Student: The binder covers a surface of helix and strands on a thiolase C-terminal domain-containing protein from Hyphomicrobiales.

Target: MAKATGKPYALVRGRGFAHEGAHQINEVPNDMTAFVAAQSAATTAYADAGIAPGDLDLAELYAPCTIIQVLVSEAMQLLPRGRGAAAGETKLGGRIPICTSGGCLSRGHPSYVTGLLTIFELWEQLTGRAGARQVPNARLAAASCELGNYNAALIHILEARE

Starting binder: QTRFERVQELFEKFVEEHEDFFDDPDFSFIFGIDPDGDNVYVEVSKGSPEQQSAVITFVVEVLNIMDQ

Computed backbone of the complex, before any changes:
């Protein structure tokens, strides 16, 4: 654990994992499968962190396309189920910025792990190092990584500390 | 103690706490320290959710140390 130096740092405050079961691992990808796993993992992560989804200041989701990002956001209770995002709601300056980094394809990182890109963005946000991407007063954030054919999800809650 | 020495100590604790991960043929984790280049390198293949979460926690701590 990093030693206190008066400089901001990030802490993993909670985590959650969910898996749909062995039979669903090898099935064709299913948005319902991804939603159930993401919903369960998020519920566990929020409870582990002792927070409500409304407490989050931003989120980074590793999703391959816009529709998946919206559906995972709803499963994680970042957006009301079935509504999608209101105009500007998930952009920088909105109620809940989601994937405002532009995703992992816009970043030239040397690492291969898909979930680490979301962790690094959140670390930059929580420590005030995000520059033009900075979410004001970012203190509590969620990262998601969907596993396999979206039949599993791993979610971390990160918190800014001093 | 330099920030790179602290990161090395953190990695040694990670290995000690998770010796069983490194016996798992499906777990792959490459971590490197390059003080001359002012860099730390991480490369991970997919492991179990438990293994991935432990690596993520370790990486967050490394980032905190390197920023200090």
């Amino acid at each position: 654990m990093a030693k206190a130096t008066g400089k901001p740092y990030a802490l993993v405050r909670g985590r959650g994992f969910a898996h749909e079961g062995a039979h669903q691992i090898n099935e064709v990808p299913n948005d319902m499968t991804a939603f159930v796993a993401a919903q369960s993992a998020a519920t566990t992560a929020y409870a582990d962190a002792g927070i409500a989804p409304g407490d989050l200041d931003l989120a980074e989701l590793y999703a391959p396309c816009t529709i998946i990002q919206v559906l995972v956001s709803e499963a994680m209770q970042l957006l009301p189920r079935g509504r999608g995002a209101a105009a500007g709601e998930t952009k920088l300056g909105g109620r809940i910025p989601i994937c405002t980094s532009g995703g992992c394809l816009s970043r030239g990182h040397p690492s291969y792990v898909t979930g680490l890109l979301t962790i690094f963005e959140l670390w930059e946000q929580l420590t005030g190092r995000a520059g033009a991407r900075q979410v004001p007063n970012a203190r509590l954030a969620a990262a998601s990584c969907e596993l396999g054919n979206y039949n599993a999800a791993l979610i971390h809650i990160l918190e800014a500390r001093e | 103690q330099t920030r790179f020495e602290r990161v090395q100590e953190l990695f040694e604790k990670f290995v000690e706490e998770h010796e069983d991960f490194f016996d798992d043929p499906d777990f792959s984790f490459i971590f490197g320290i390059d003080p001359d280049g002012d860099n730390v390198y991480v490369e991970v293949s997919k492991g179990s959710p438990e293994q991935q979460s432990a690596v993520i926690t370790f990486v967050v701590e490394v980032l905190n140390i390197m920023d200090q």

What meets what there?

Tutor: The binder's third helix runs across the target's helical L116, I119, F120 and W123 and its strand residues A10, R15, F17 and H156, ending near K7 and R129. Every structure and effect here is a prediction, with no binding measurements behind it. Each variant is compared with the reference, the best design so far.

Student: Does S45E with S53D compromise binding relative to the start?

Tutor: No, it's a predicted improvement, and becomes the reference. Binder S53, on the third helix, hydrogen-bonds to target R15 and H156. Aspartate keeps the H156 bond and forms a salt bridge with R15, while strand position 45 loses its faint contact with target V113. The charge pairing plausibly helps, though the mutations aren't separated.

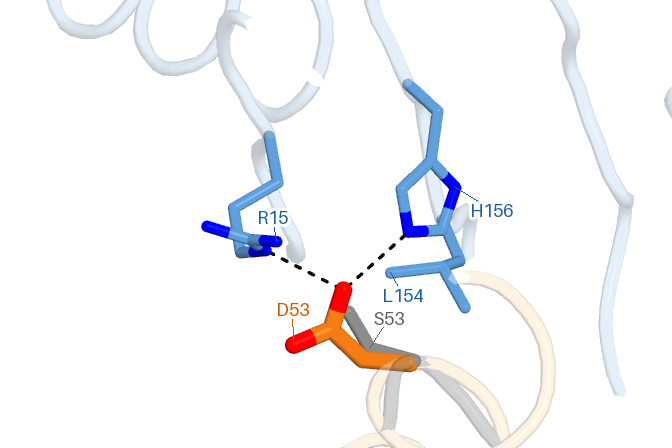
S53D beside target R15, L154 and H156, with the old side chain gray, the new one orange and target residues blue. These views use one predicted model apiece and draw its polar contacts as dashes; only those that persist from model to model count as bonds in the text.

Student: How does K46L change binding?

Tutor: It erodes predicted binding. Neither lysine nor leucine holds a lasting target contact from this spot on the binder's second strand. The binder settles differently, but the contacts don't explain the loss.

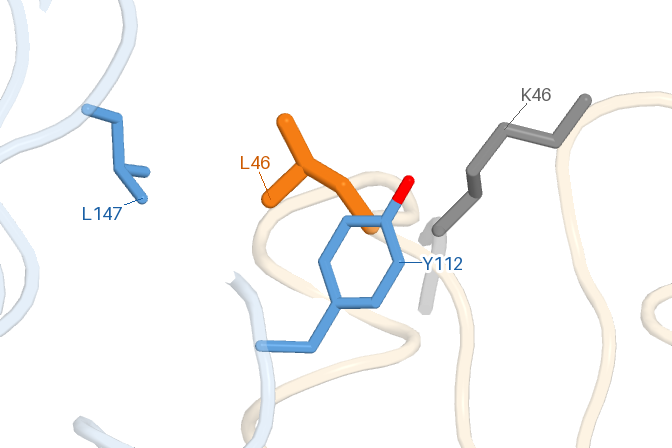
K46L with target Y112 and L147.

Student: How does the R6S, L63R variant bind compared with the reference?

Tutor: Far more weakly, in the model. Binder L63 rests against target F120 and W123, and arginine retains only W123. In the first helix, serine drops R6's marginal contact with target M1 and A2. I suspect the charge suits that aromatic patch poorly, although both mutations could contribute.

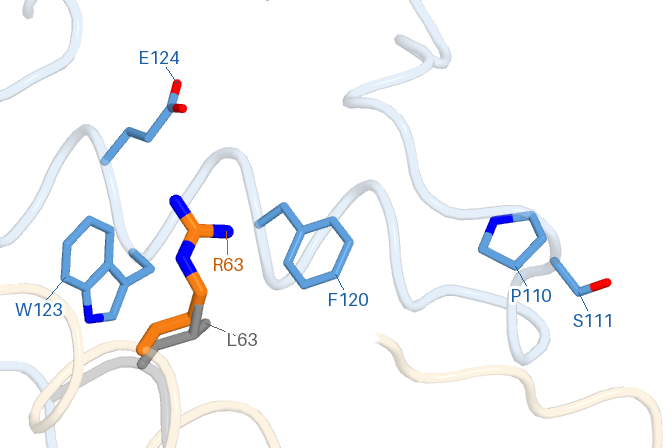
L63R with target F120, W123 and E124.

Student: Is P49K with D53E likely to be harmful?

Tutor: Yes, likely very harmful, and the model cannot place the binder reliably. Binder P49, at the start of the third helix, normally lies against target F17 and L147. Lysine brings charge to that nonpolar spot, while glutamate lengthens the side chain fitted to R15 and H156. Either could be responsible.

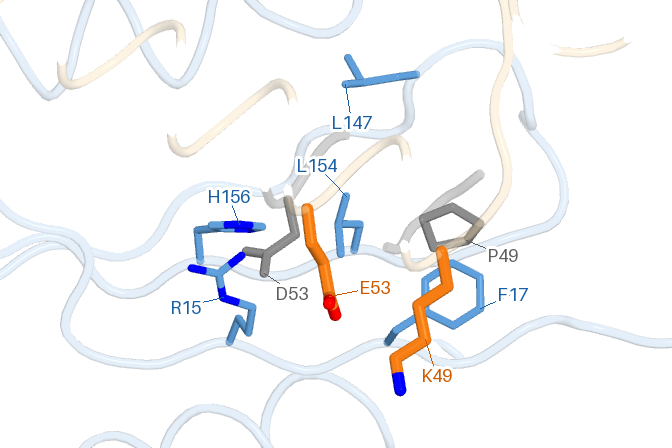
P49K and D53E with target R15, F17, L147 and H156.

Student: Does N39G compromise binding?

Tutor: No, it's predicted to roughly match the reference, which stays. Binder N39, on the second strand, hydrogen-bonds to the backbone of target S111. Glycine gives that up, so the bond appears dispensable.

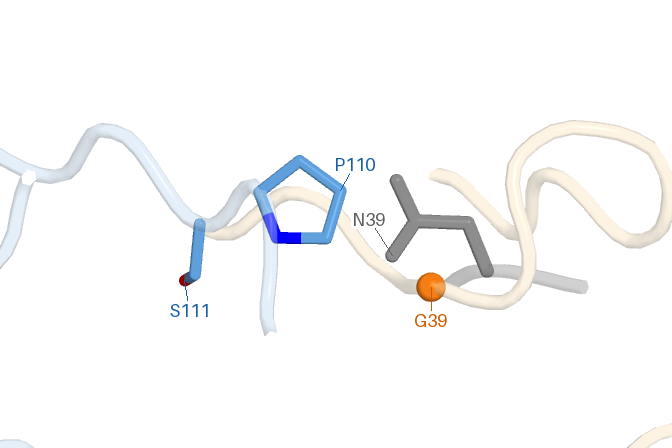
N39G with target P110 and S111.

Student: What does R6H do to binding?

Tutor: It leaves predicted binding about as is. Binder R6 only grazes target M1 and A2, and histidine has no persistent contact, so there seems little to lose.

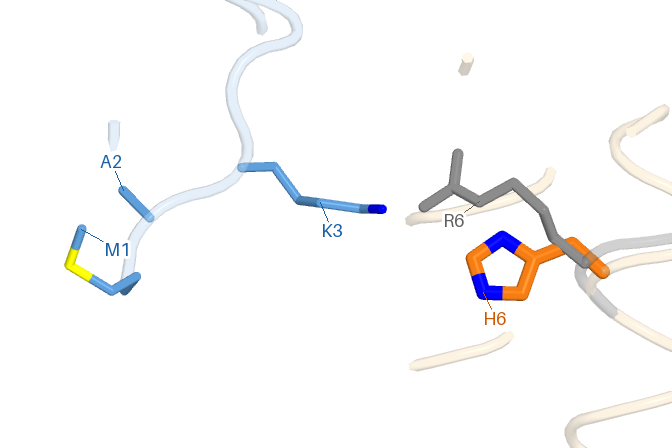
R6H with target M1, A2 and K3.

Student: How does the D67N variant compare?

Tutor: It's expected to bind more weakly than the reference. Binder D67, at the end of the third helix, leans on target W123, forms a salt bridge with R129 and makes a backbone hydrogen bond to K7. Asparagine keeps W123 and hydrogen-bonds to R129, but loses the charge pairing and the K7 bond. Those losses may explain the drop in this setting.

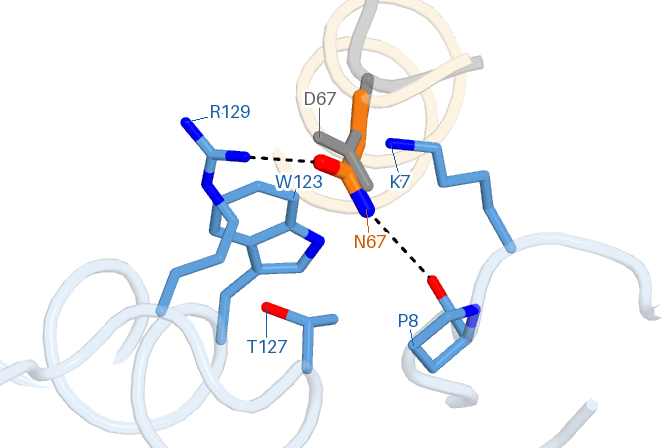
D67N with target K7, W123 and R129.

Student: Is V40L with L63N likely to be harmful?

Tutor: Yes, likely severely so, with no dependable bound arrangement emerging. Binder V40, on the second strand, only skims target P110 and S111, and leucine adds bulk there. Asparagine puts a polar amide where L63 covers target F120 and W123. That seems the likelier problem, but V40L may share the blame.

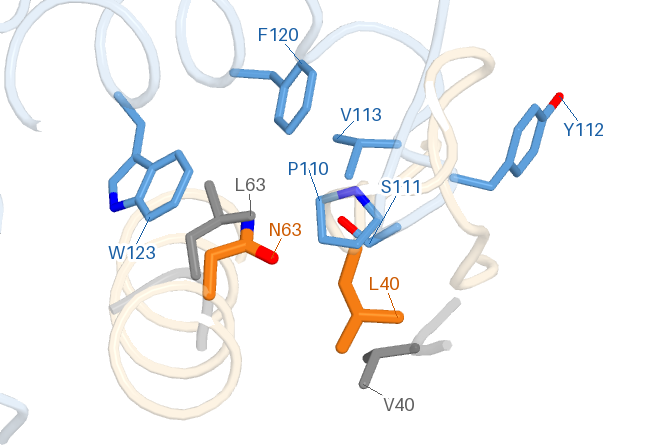
V40L and L63N laid onto the earlier design's pose, with target P110, S111, F120 and W123.

Student: Does R6K with E43L compromise binding?

Tutor: Yes, the prediction says it does. Binder position 6 again loses its light touch on the target's N-terminus. On the second strand, E43 brushes target Y112 and T114, whereas leucine sits against Y112. That added nonpolar contact looks useful, so the contacts leave the decline unexplained.

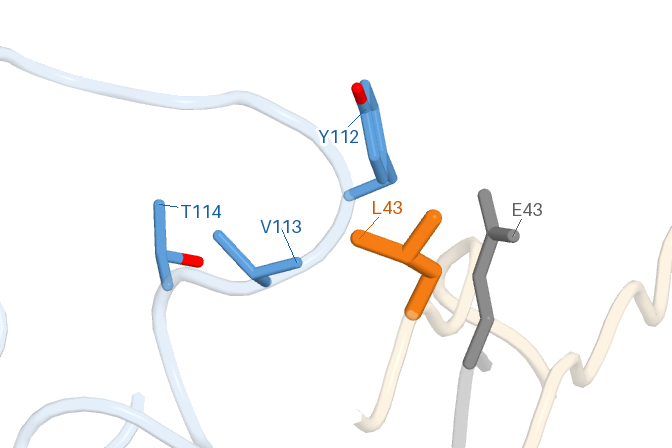
E43L with target Y112, V113 and T114.

Student: How do Q52R and L63K change binding?

Tutor: They sharply erode predicted binding, leaving the binder's placement uncertain. Binder Q52, in the third helix, lies at the fringe of target C145, L147 and L154, so both mutations bring positive charge toward nonpolar surface. Arginine, asparagine and lysine at 63 all accompany large losses. Each comes with another mutation, but the pattern suggests that target F120 and W123 want a hydrophobic partner.

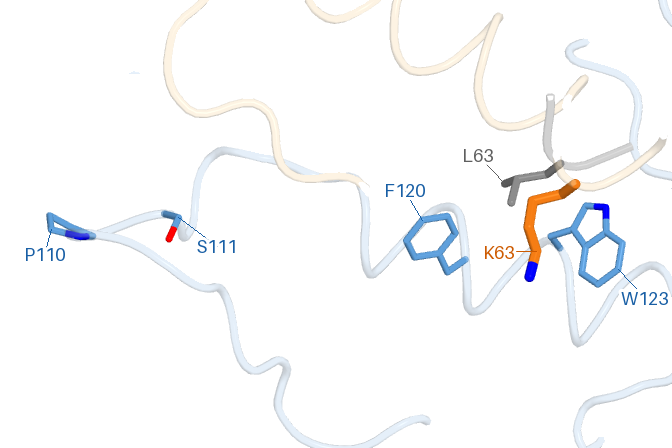
L63K with target F120 and W123.

Student: How does the N39D, N64S variant bind?

Tutor: It's predicted to bind much more weakly, and no trustworthy complex forms. Binder N64, in the third helix, touches target Y9 and hydrogen-bonds to W123 and the A10 backbone. Serine may be too short to span them. Since N39's bond to target S111 seems expendable, I suspect N64S, although aspartate at 39 adds a charge that glycine doesn't test.

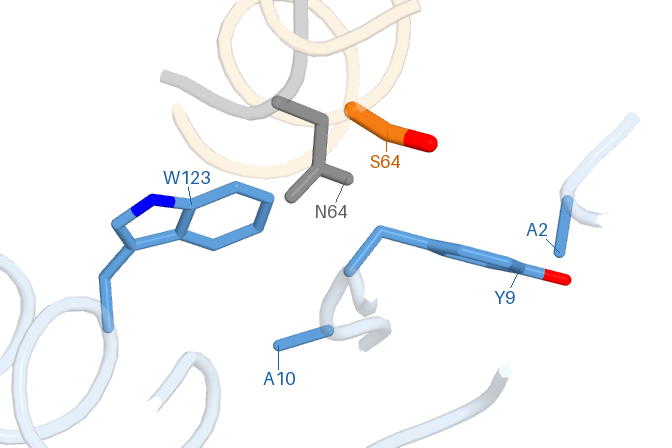
N64S with target Y9, A10 and W123.

Student: Is Q52Y with D67A likely to be harmful?

Tutor: No, likely beneficial, and this becomes the reference. Binder A67 stays against target W123 and makes a backbone hydrogen bond to R129, giving up the salt bridge and the K7 bond. Y52 only grazes target L154 here, so the contacts don't readily explain the gain, and neither mutation can claim it alone. The salt bridge is evidently not essential in this combination, despite the D67N result.

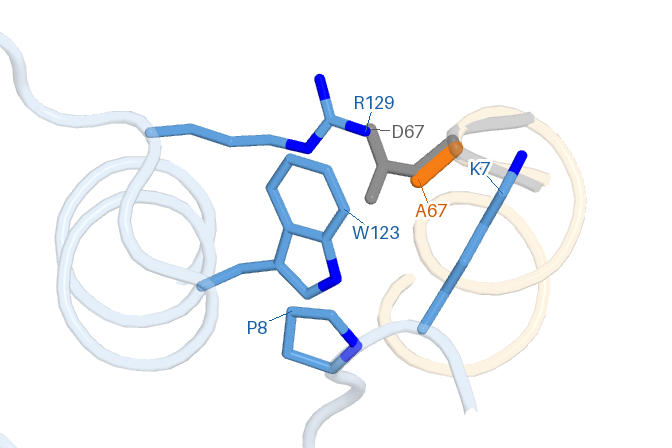
D67A with target K7, W123 and R129.

Student: Does V55Q compromise binding?

Tutor: Yes, it's predicted to. Binder V55, in the third helix, lightly touches target L116, and glutamine loses that contact. Binder K46 picks up contacts with target C145, E146 and L147, apparently without compensating. A compact nonpolar group probably suits the neighborhood of L116 better than a polar amide.

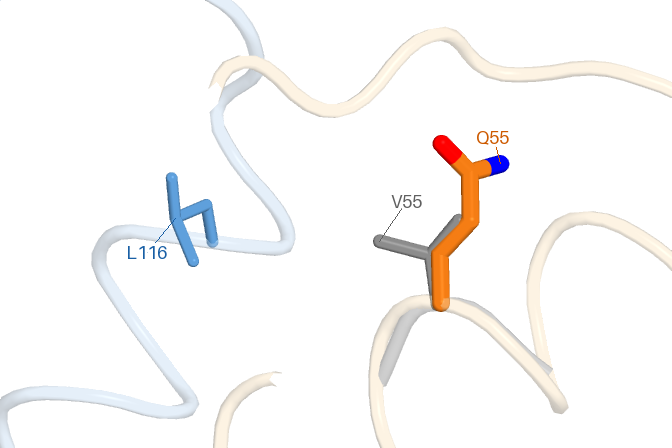
V55Q with target L116.

Student: What do N64M and Q68Y do to binding?

Tutor: They erode predicted binding greatly, and the docking becomes unreliable. Methionine cannot reproduce the hydrogen bonds from binder N64 to target A10 and W123. The binder's terminal Q68 has only a glancing contact with target K7. Tyrosine there could matter, but both variants that replace N64 fare badly, which points toward its amide.

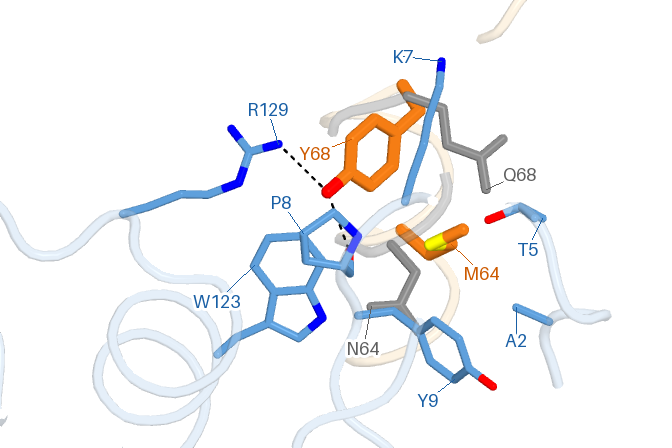
N64M and Q68Y with target K7, Y9 and W123.

Student: How does the I56V variant bind compared with the reference?

Tutor: More tightly, by prediction, so it becomes the reference. Valine, in the third helix, keeps isoleucine's contacts with target I119 and H156 while being one carbon smaller. Meanwhile binder V44 and Y52 come against target Y112, and the backbone of binder G47 hydrogen-bonds to it. The smaller side chain may let these neighbors settle closer.

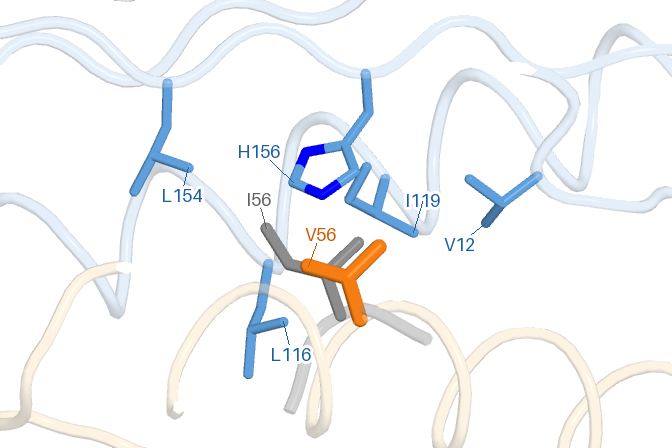
I56V with target L116, I119 and H156.

Student: Is D53S with V56T likely to be harmful?

Tutor: Yes, likely harmful. Binder S53 hydrogen-bonds to target R15 and H156 but has no salt bridge. T56 still meets target I119 and H156, now bringing a hydroxyl to a largely nonpolar site. The binder moves: its V59 reaches target V113, but V44 leaves target Y112 and L116, and G47 loses its Y112 bond. The lost charge, the added polarity or both could be the cause.

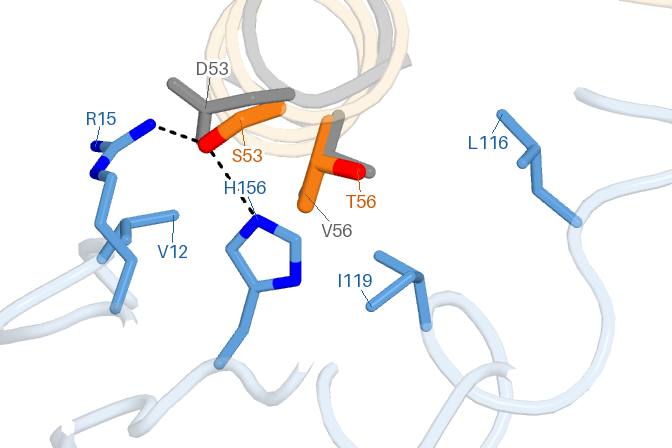
D53S and V56T with target R15, I119 and H156.

Student: Does D53W with V59M compromise binding?

Tutor: Yes, heavily, according to the prediction. Binder W53 spreads over target R15, F17, L154 and H156, but forfeits the salt bridge and hydrogen bond. Further along the helix, V59 just reaches target L116, whereas methionine contacts L116, I119 and F120. Yet binder V44, Y52 and V55 lose their contacts with target Y112, C145 and L116, respectively. The extra bulk may prop the surfaces apart.

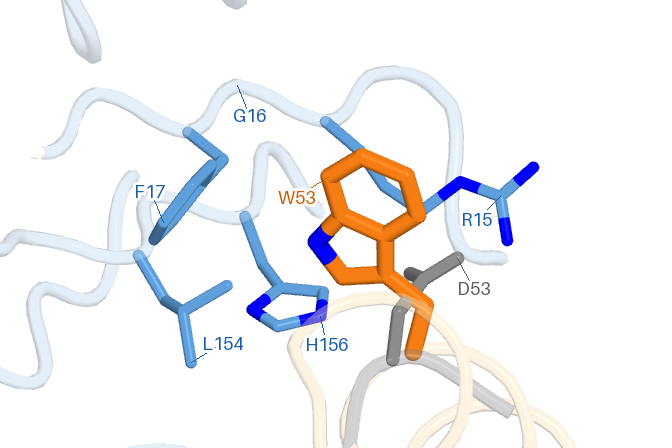
D53W with target R15, F17, L154 and H156.

Student: Which design comes out best overall?

Tutor: The one carrying S45E, Q52Y, S53D, I56V and D67A. Its modelled interface is confident, and its predicted binding is far better than the start's.

Best design: QTRFERVQELFEKFVEEHEDFFDDPDFSFIFGIDPDGDNVYVEVEKGSPEQYDAVVTFVVEVLNIMAQ

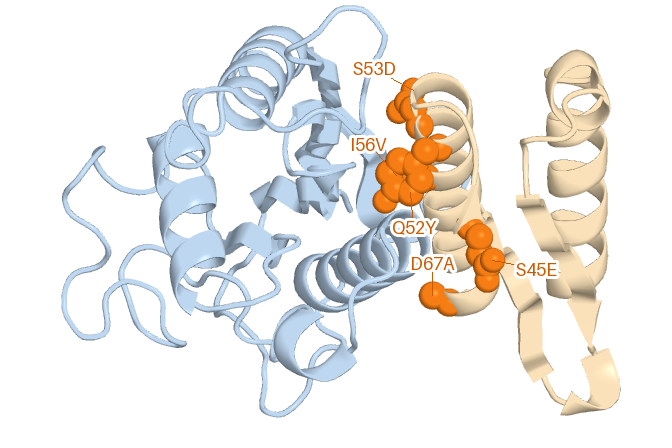
The whole final complex, with the target pale blue, the binder pale orange and side chains that differ from the start as orange spheres.

Student: So what does this target want from a binder?

Tutor: The predictions favor a helix with nonpolar side chains along the target's hydrophobic surface and a few well-placed polar ones. Binder P49 meets target F17 and L154. Y52 now nestles among target Y112, G115, L116, C145, L154 and H156, hydrogen-bonding to the G115 backbone. Compact valines at 55, 56 and 60 face target L116, I119 and A10, while L63 covers F120 and W123, and A67 adjoins W123. Outside the helix, binder V44 and G47 engage target Y112.

For polar contacts, they favor a short acid at 53 for target R15 and H156, supported by binder T57, and asparagine at 64 for target W123 and the A10 backbone. Binder positions 6 and 39 tolerate at least histidine and glycine, respectively.

They disfavor K46L, glutamine at 55 and asparagine at 67. From paired mutations, and so less certainly, they also argue against positive charge at 49 or 52, polar or charged residues at 63, replacing N64, a hydroxyl at 56, and added bulk at 53 and 59.